Target, the GrxC glutaredoxin-related protein of an uncultured Caudovirales phage (possibly just one domain): MIEVYGKDGCNYCTLAQKLLDEKKISYDYIKLGVDITSEEFKEKFPGQKTVPVIVAHGMKVGGYTELVDYIEETSGGYGEQQL

Starting nanobody, numbered sequentially rather than by an antibody scheme: QVQLQESGGGLVQAGGSLRLSCAASGGTSSIEGMAWFRQAPGKAREFAAGIQWRNGTTDYEDSVKGRFTISRDNAKNTMYLQMNSLKPEDTAVYYCAANARVKTDDGDDTSTKMYWGKGTQVTVSS

A model of the two together, with the target as the first chain:
């Protein structure tokens, strides 16, 4: 299970969602101020200053760049073959 | 930066047990979580079990729940995976992974990076 924490007007949040959609990877999008308060976000990720924050299996992967690396390292057996 | 060394893999008969270890070194104070992934031939690396380093919260892939137990020893910077009731489908290379904070050029340390070990083979024979 992948979770993407983001907000409106966040270019990398949009890029992260597009990447997951392109790779056909399921995820939940958690919008700050809608699905989680800013206070709850700060408690969950102390010191986090930026979005997106990607979490896979309860483990923080990082932002967009780290999501790219994570997918590359784990995507070979996803069931979709790039030709 | 963070270096990970796995040990404890091997050949075991179905129903048997193994205990994997992953020792972390270099920059270990920045580790936020550690996990075991596994990769069977022809498949992607798949999550098996993870543990958050600060609070010890664990997560397991459904197929290993009740059979695998992840634990940690903060003093030794070592994560363990106790694997019981092993099945042939558990055969894979098991990789230790850690996510750790890294400093950026501007001094911001909220960025994280995933570090991987070299893997240890677990083979479960029927």

Nothing here was measured; every structure and every effect on binding is a prediction.

## Trial 1

Versus the starting design, our first reference, R54K was predicted to bind equally well and was not kept. R54 in CDR2 only grazed the target's K44 and P46, and lysine made no stable contact, so there was probably little to lose.

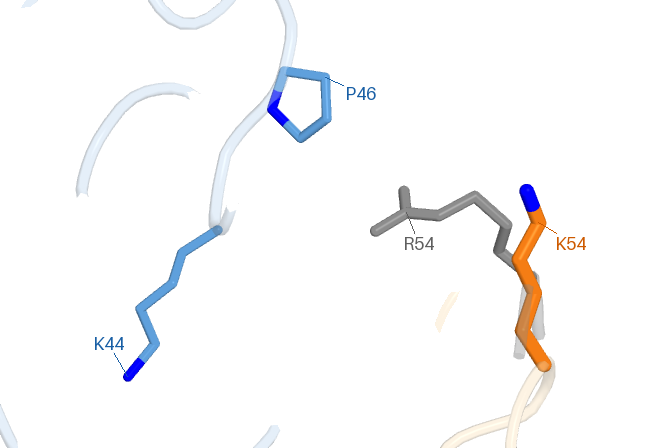
R54K near target K44 and P46, with the old side chain gray, the new one orange and target residues blue. The close-ups each come from a single predicted structure, whose polar contacts are dashed; the text follows the consensus of the predictions, so the two can differ.

## Trial 2

For D59Y+D108G+T112S, we'd expect binding on par with the reference, which stayed in place. In CDR2, tyrosine turned a marginal contact with target H57 into packing against H57 and G58. In CDR3, G108 lost a faint touch on target K49, and S112 lost threonine's hydrogen bond to the target's V61 backbone. Gains and losses may have cancelled.

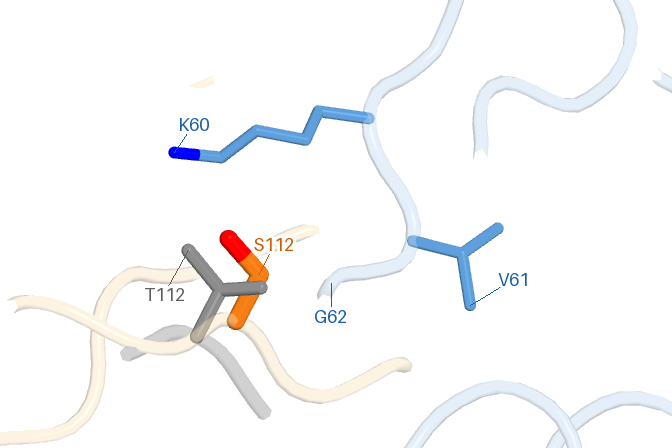
T112S beside target K60, V61 and G62.

## Trial 3

It seemed that G107D left predicted affinity higher, and it became the reference. Neither residue at this CDR3 position held a contact with the target. Elsewhere, binder T112 gained a hydrogen bond to target K60, while framework A44 lost its packing against target S75. Replacing flexible glycine may have altered the loop's shape.

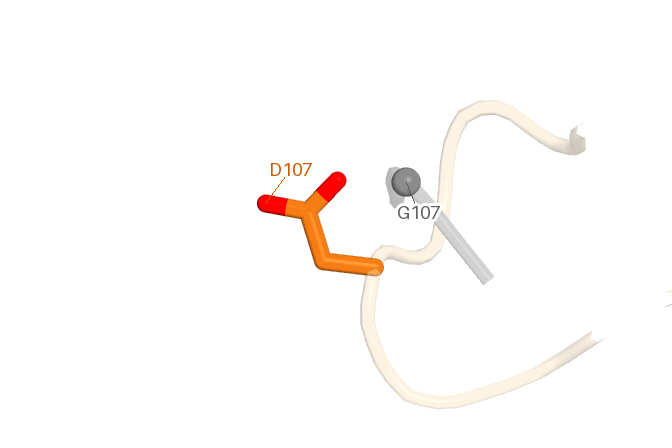
G107D, with no target residue close enough to draw.

## Trial 4

D109G+T110V+T112A made modelled binding stronger, and all three CDR3 changes were carried forward. T110 had only brushed target G47 and Q48, whereas valine rested against G47 and formed a backbone-to-backbone hydrogen bond with it. A112 kept its packing against target K60 but gave up the hydrogen bond to it and the V61 contact. Position 109 stayed peripheral, shifting from target T50 to G47 and K49. A closer fit to the G47 loop is plausible, though no change was isolated.

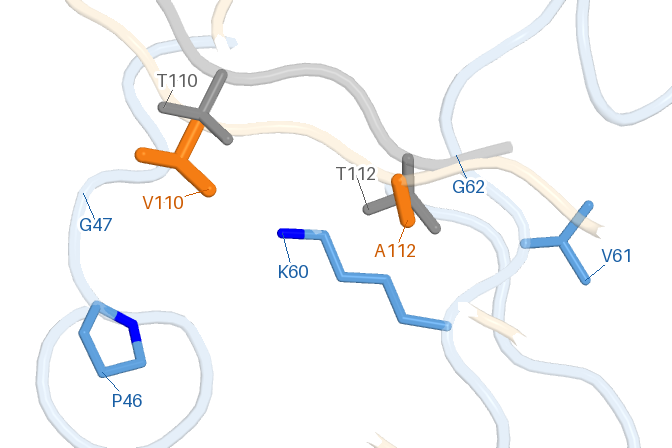
T110V and T112A with target P46, G47, K60, V61 and G62.

## Trial 5

Against the new reference, N99S+S111W was predicted to bind worse and was dropped. In CDR3, N99 both lay against target M59 and hydrogen-bonded to the K60 backbone; the shorter serine kept only the bond. W111 reached target E66, replacing serine's light contacts around K60. Either the lost packing or the added bulk could have been responsible.

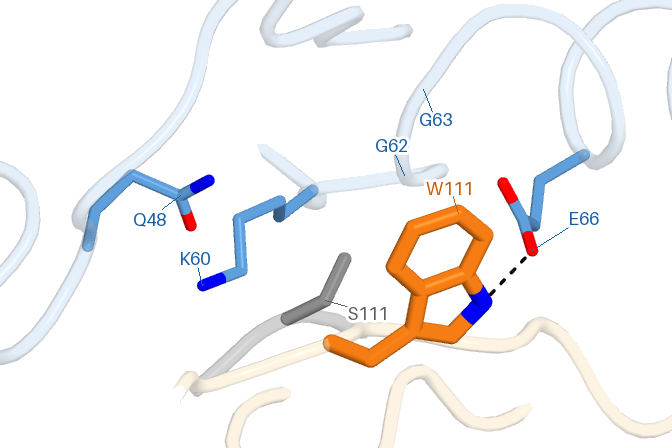
S111W with target Q48, K60, G62, G63 and E66.

## Trial 6

For Q52R+N99T+V110Q, expected binding was far weaker than the reference's. In CDR2, arginine touched target G58 but lacked glutamine's hydrogen bond to its backbone. T99 contacted target M59 and K60 without asparagine's bond, and Q110 traded both G47 interactions for a backbone bond to K60.

The losses spread: framework R45 lost its salt bridge to target E73 and its contact with T74, and binder M114 came away from target V61. The variant was discarded.

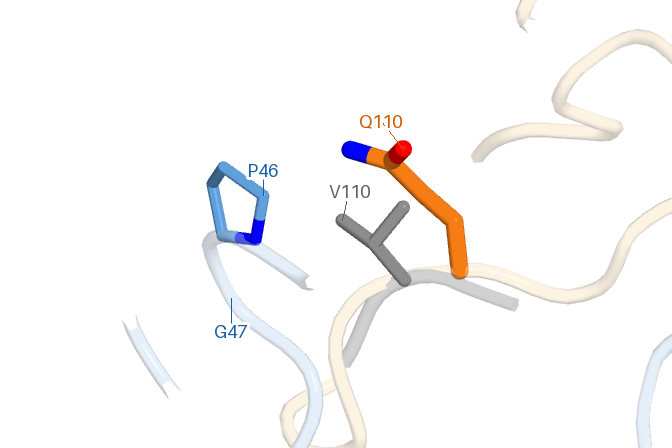
V110Q beside target P46 and G47.

## Trial 7

D107A+D108Y+A112T appeared to lower predicted affinity and was not kept. In the reference, D107's backbone now hydrogen-bonded to target K49; alanine lost that bond, and Y108 found no partner. T112 regained its hydrogen bond to target K60 and contact with V61, but framework W116 lost target Y70. Extra contacts at 112 did not ensure a better interface.

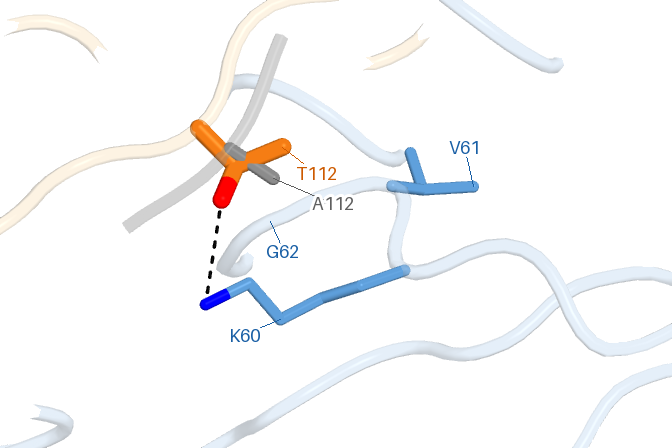
A112T with target K60, V61 and G62.

## Trial 8

D59S+N99W+D107Q made computed binding much weaker and was rejected. No reliable complex emerged, so the new contacts were unknown. Tryptophan may have been too large for N99's place against target M59 and K60, although D107's bond to target K49 was also at stake.

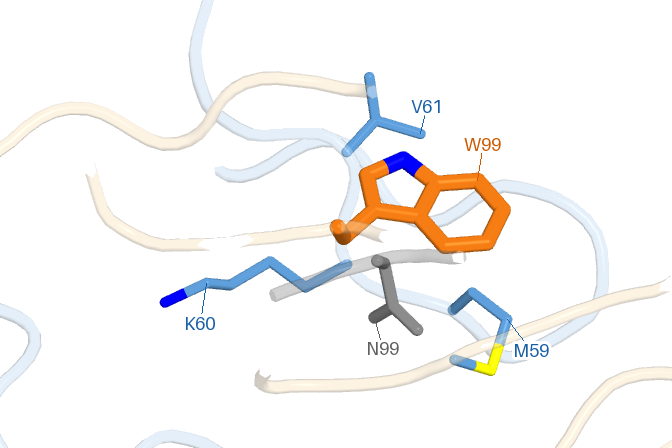
N99W near target M59, K60 and V61.

## Trial 9

Compared with the reference, E32D+D108L was predicted to bind far worse and was set aside without a credible pose. E32 in CDR1 had formed a salt bridge with target K60 at the start, but by now only skimmed it, as D108 did K49. Such light contacts did not explain so large a drop.

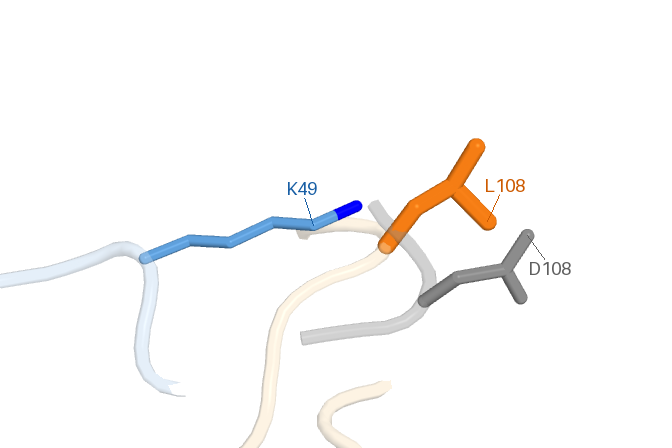
D108L near target K49.

## Trial 10

For A112S alone, we'd expect much weaker binding, so alanine stayed. Serine kept the packing against target K60 and even added a hydrogen bond, so the contacts did not account for the result. S112 had been tolerated in trial 2's combination, which suggested that its effect depended on the surrounding loop.

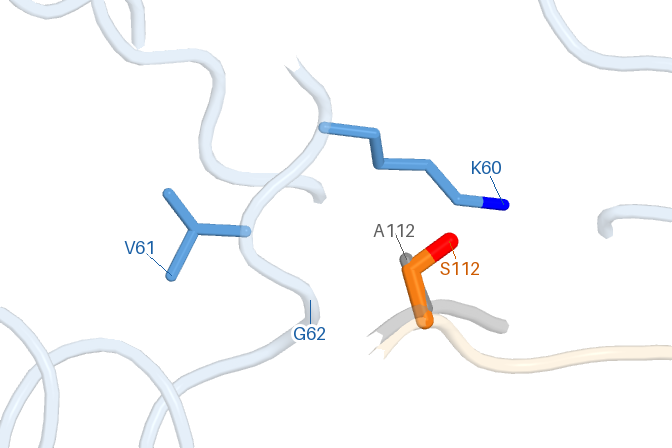
A112S with target K60, V61 and G62.

## Trial 11

N99T+G109S seemed to leave modelled affinity lower and was dropped. S109 made the same glancing contacts as glycine. As in trial 6, T99 lacked the bond to the target's K60 backbone and binder M114 lost target V61; binder W116 also lost target Y70. That repetition hinted that N99 helped seat its neighbours.

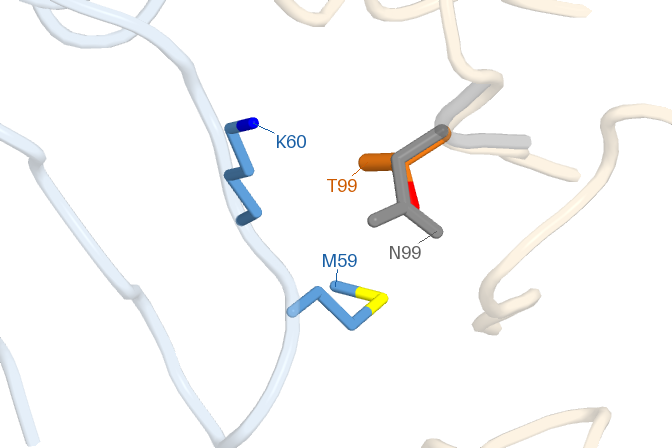
N99T against target M59 and K60.

## Trial 12

R54D+D107G+S111G made predicted binding no different, and the reference stood. Position 54 stayed off the target despite the charge reversal. G107 lost the bond to target K49, and G111 retained only a light touch on K60. Either that bond was dispensable or another change compensated.

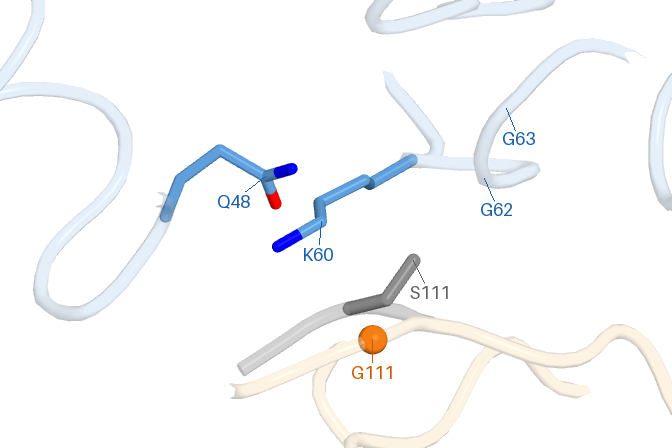
S111G with target Q48, K60, G62 and G63.

## Trial 13

Versus the reference, M34G+A35P+D107G was modelled as binding far worse and was discarded, with no dependable pose. In CDR1, A35 had sat against target M59, with M34 at the fringe of that contact. Since D107G was tolerated in trial 12, suspicion fell on the adjacent glycine and proline, which could disrupt the nanobody's strand.

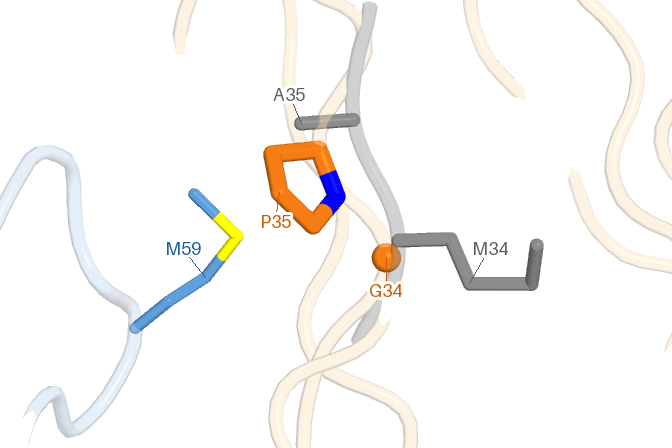
A35P and M34G near target M59.

## Trial 14

For M114I, expected binding matched the reference's, and methionine was retained. This CDR3 residue spanned the target's hydrophobic M59, V61 and Y70, while the shorter, branched isoleucine reached only V61. That narrower contact apparently sufficed.

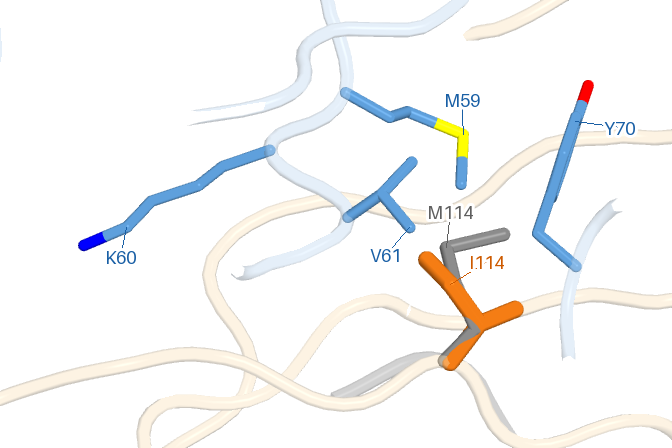
M114I with target M59, K60, V61 and Y70.

## Trial 15

Q52N+A112L appeared to leave predicted affinity far lower and was rejected. The complex could not be modelled with confidence. Asparagine may have been too short for Q52's bond to target G58, or leucine may have fitted poorly where alanine met target K60.

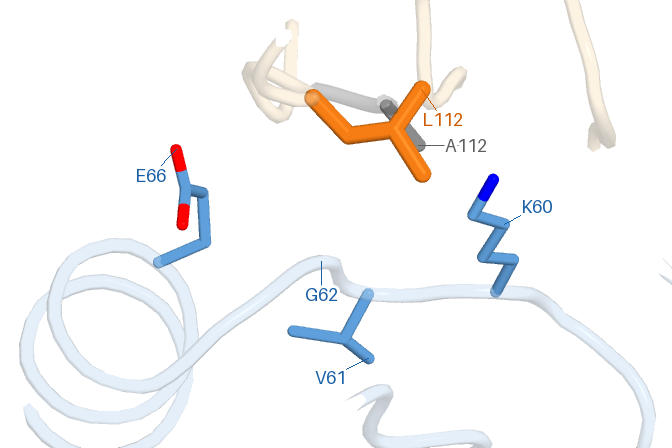
A112L with target K60, V61, G62 and E66.

## Trial 16

A112Q made computed binding much weaker, so alanine was kept. No convincing pose remained. Like serine, glutamine was costly on its own, suggesting that this version of the loop preferred a small, nonpolar side chain against target K60.

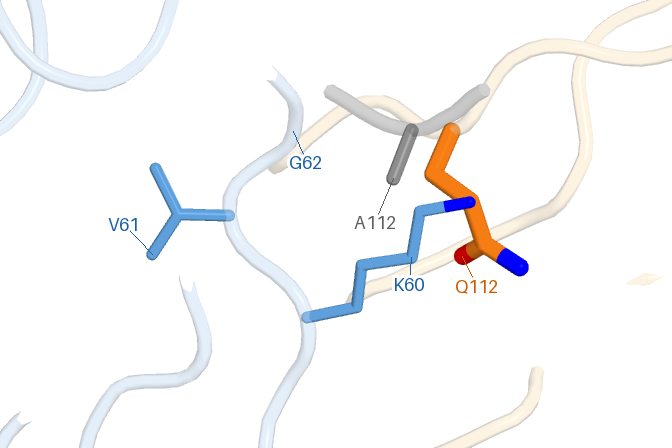
A112Q near target K60, V61 and G62.

## Trial 17

Relative to the reference, D107G+V110T+A112S was predicted to bind far worse and was dropped, its placement uncertain. It altered the residues contacting target K49, G47 and K60 all at once. A112S had been very costly alone, so the result said little about the other two changes.

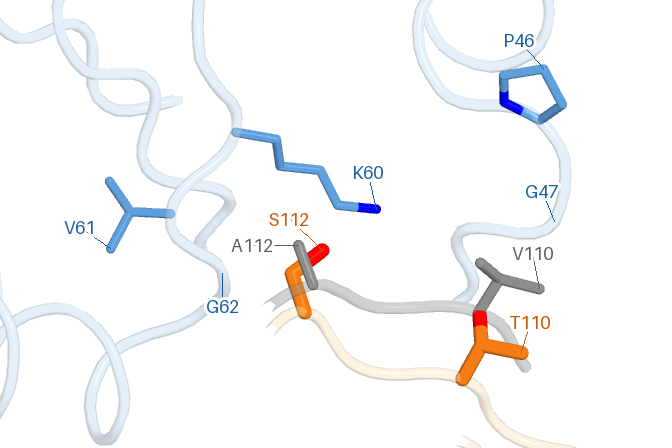
A112S and V110T with target P46, G47, K60, V61 and G62.

## Trial 18

For D108G+S111G, we'd expect stronger binding, and it became the reference. Neither glycine added a contact: G108 lost the faint one with target K49, and G111 only brushed Q48 and K60. However, binder V110 gained a backbone hydrogen bond to target K60 while keeping G47. Both changes had appeared separately in neutral combinations; together they may have let CDR3 settle more closely.

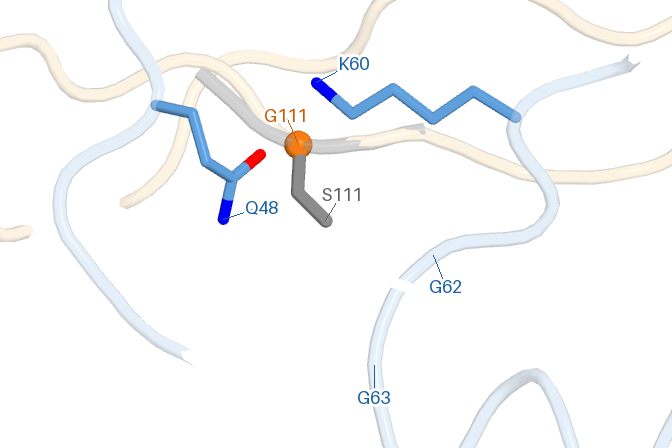
S111G beside target Q48, K60, G62 and G63.

## Trial 19

N99E+G109Y+G111F seemed to leave modelled affinity far lower and was not kept. No trustworthy pose was found. Glutamate lacks the hydrogen-bond donor of N99's amide, and two aromatic rings replaced glycines near target G47, Q48 and K49. Any of these could have upset the loop.

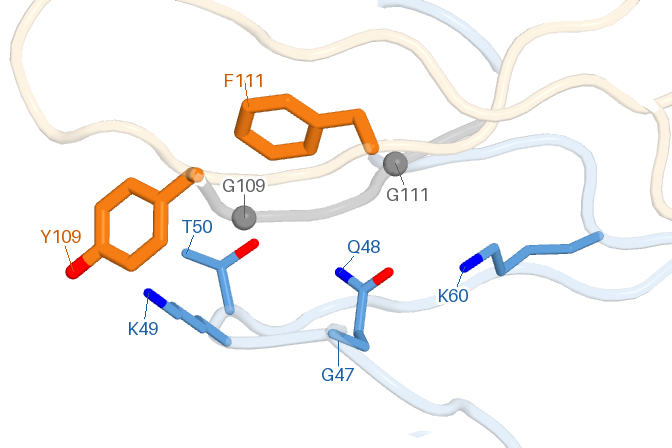
G109Y and G111F with target G47, Q48, K49, T50 and K60.

## The resulting design

The best design came from trial 18 and carried G107D+D108G+D109G+T110V+S111G+T112A, all in CDR3. It was predicted to bind far better than the start, with moderate confidence in the interface.

Final sequence: QVQLQESGGGLVQAGGSLRLSCAASGGTSSIEGMAWFRQAPGKAREFAAGIQWRNGTTDYEDSVKGRFTISRDNAKNTMYLQMNSLKPEDTAVYYCAANARVKTDDDGGVGAKMYWGKGTQVTVSS

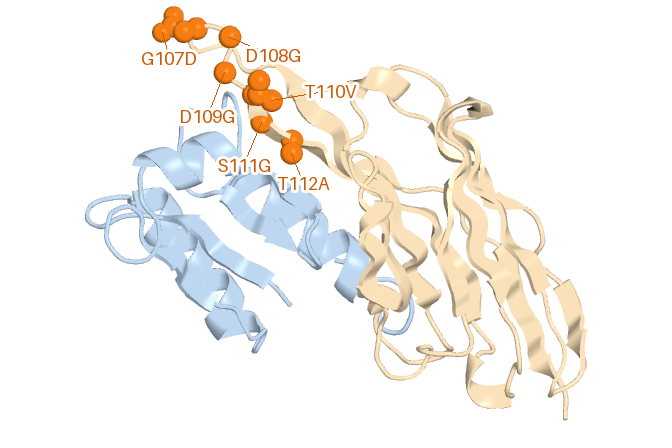
The final complex, with the target pale blue, the binder pale orange and side chains that differ from the start as orange spheres.

## What this target wants

The predictions favored hydrophobic cover for the target's M59, V61 and Y70, supplied by binder A35, F37, M114 and W116, with isoleucine tolerated at 114. Framework F47 met target H57, and positively charged R45 paired with target E73 and contacted T74.

Along the target's M59–K60 strand, they favored asparagine at binder 99, which both packed and hydrogen-bonded, and alanine at 112. Every variant replacing N99 fared worse, though always alongside other changes.

Around the target's G47–K49 loop, the models favored backbone hydrogen bonds from binder D107 and V110, valine's compact nonpolar side chain, and glycines at 108, 109 and 111. They argued against serine or glutamine at 112 in the remodelled loop and, less directly, against bulky residues at 99, 108, 109, 111 and 112, or glycine and proline at 34 and 35.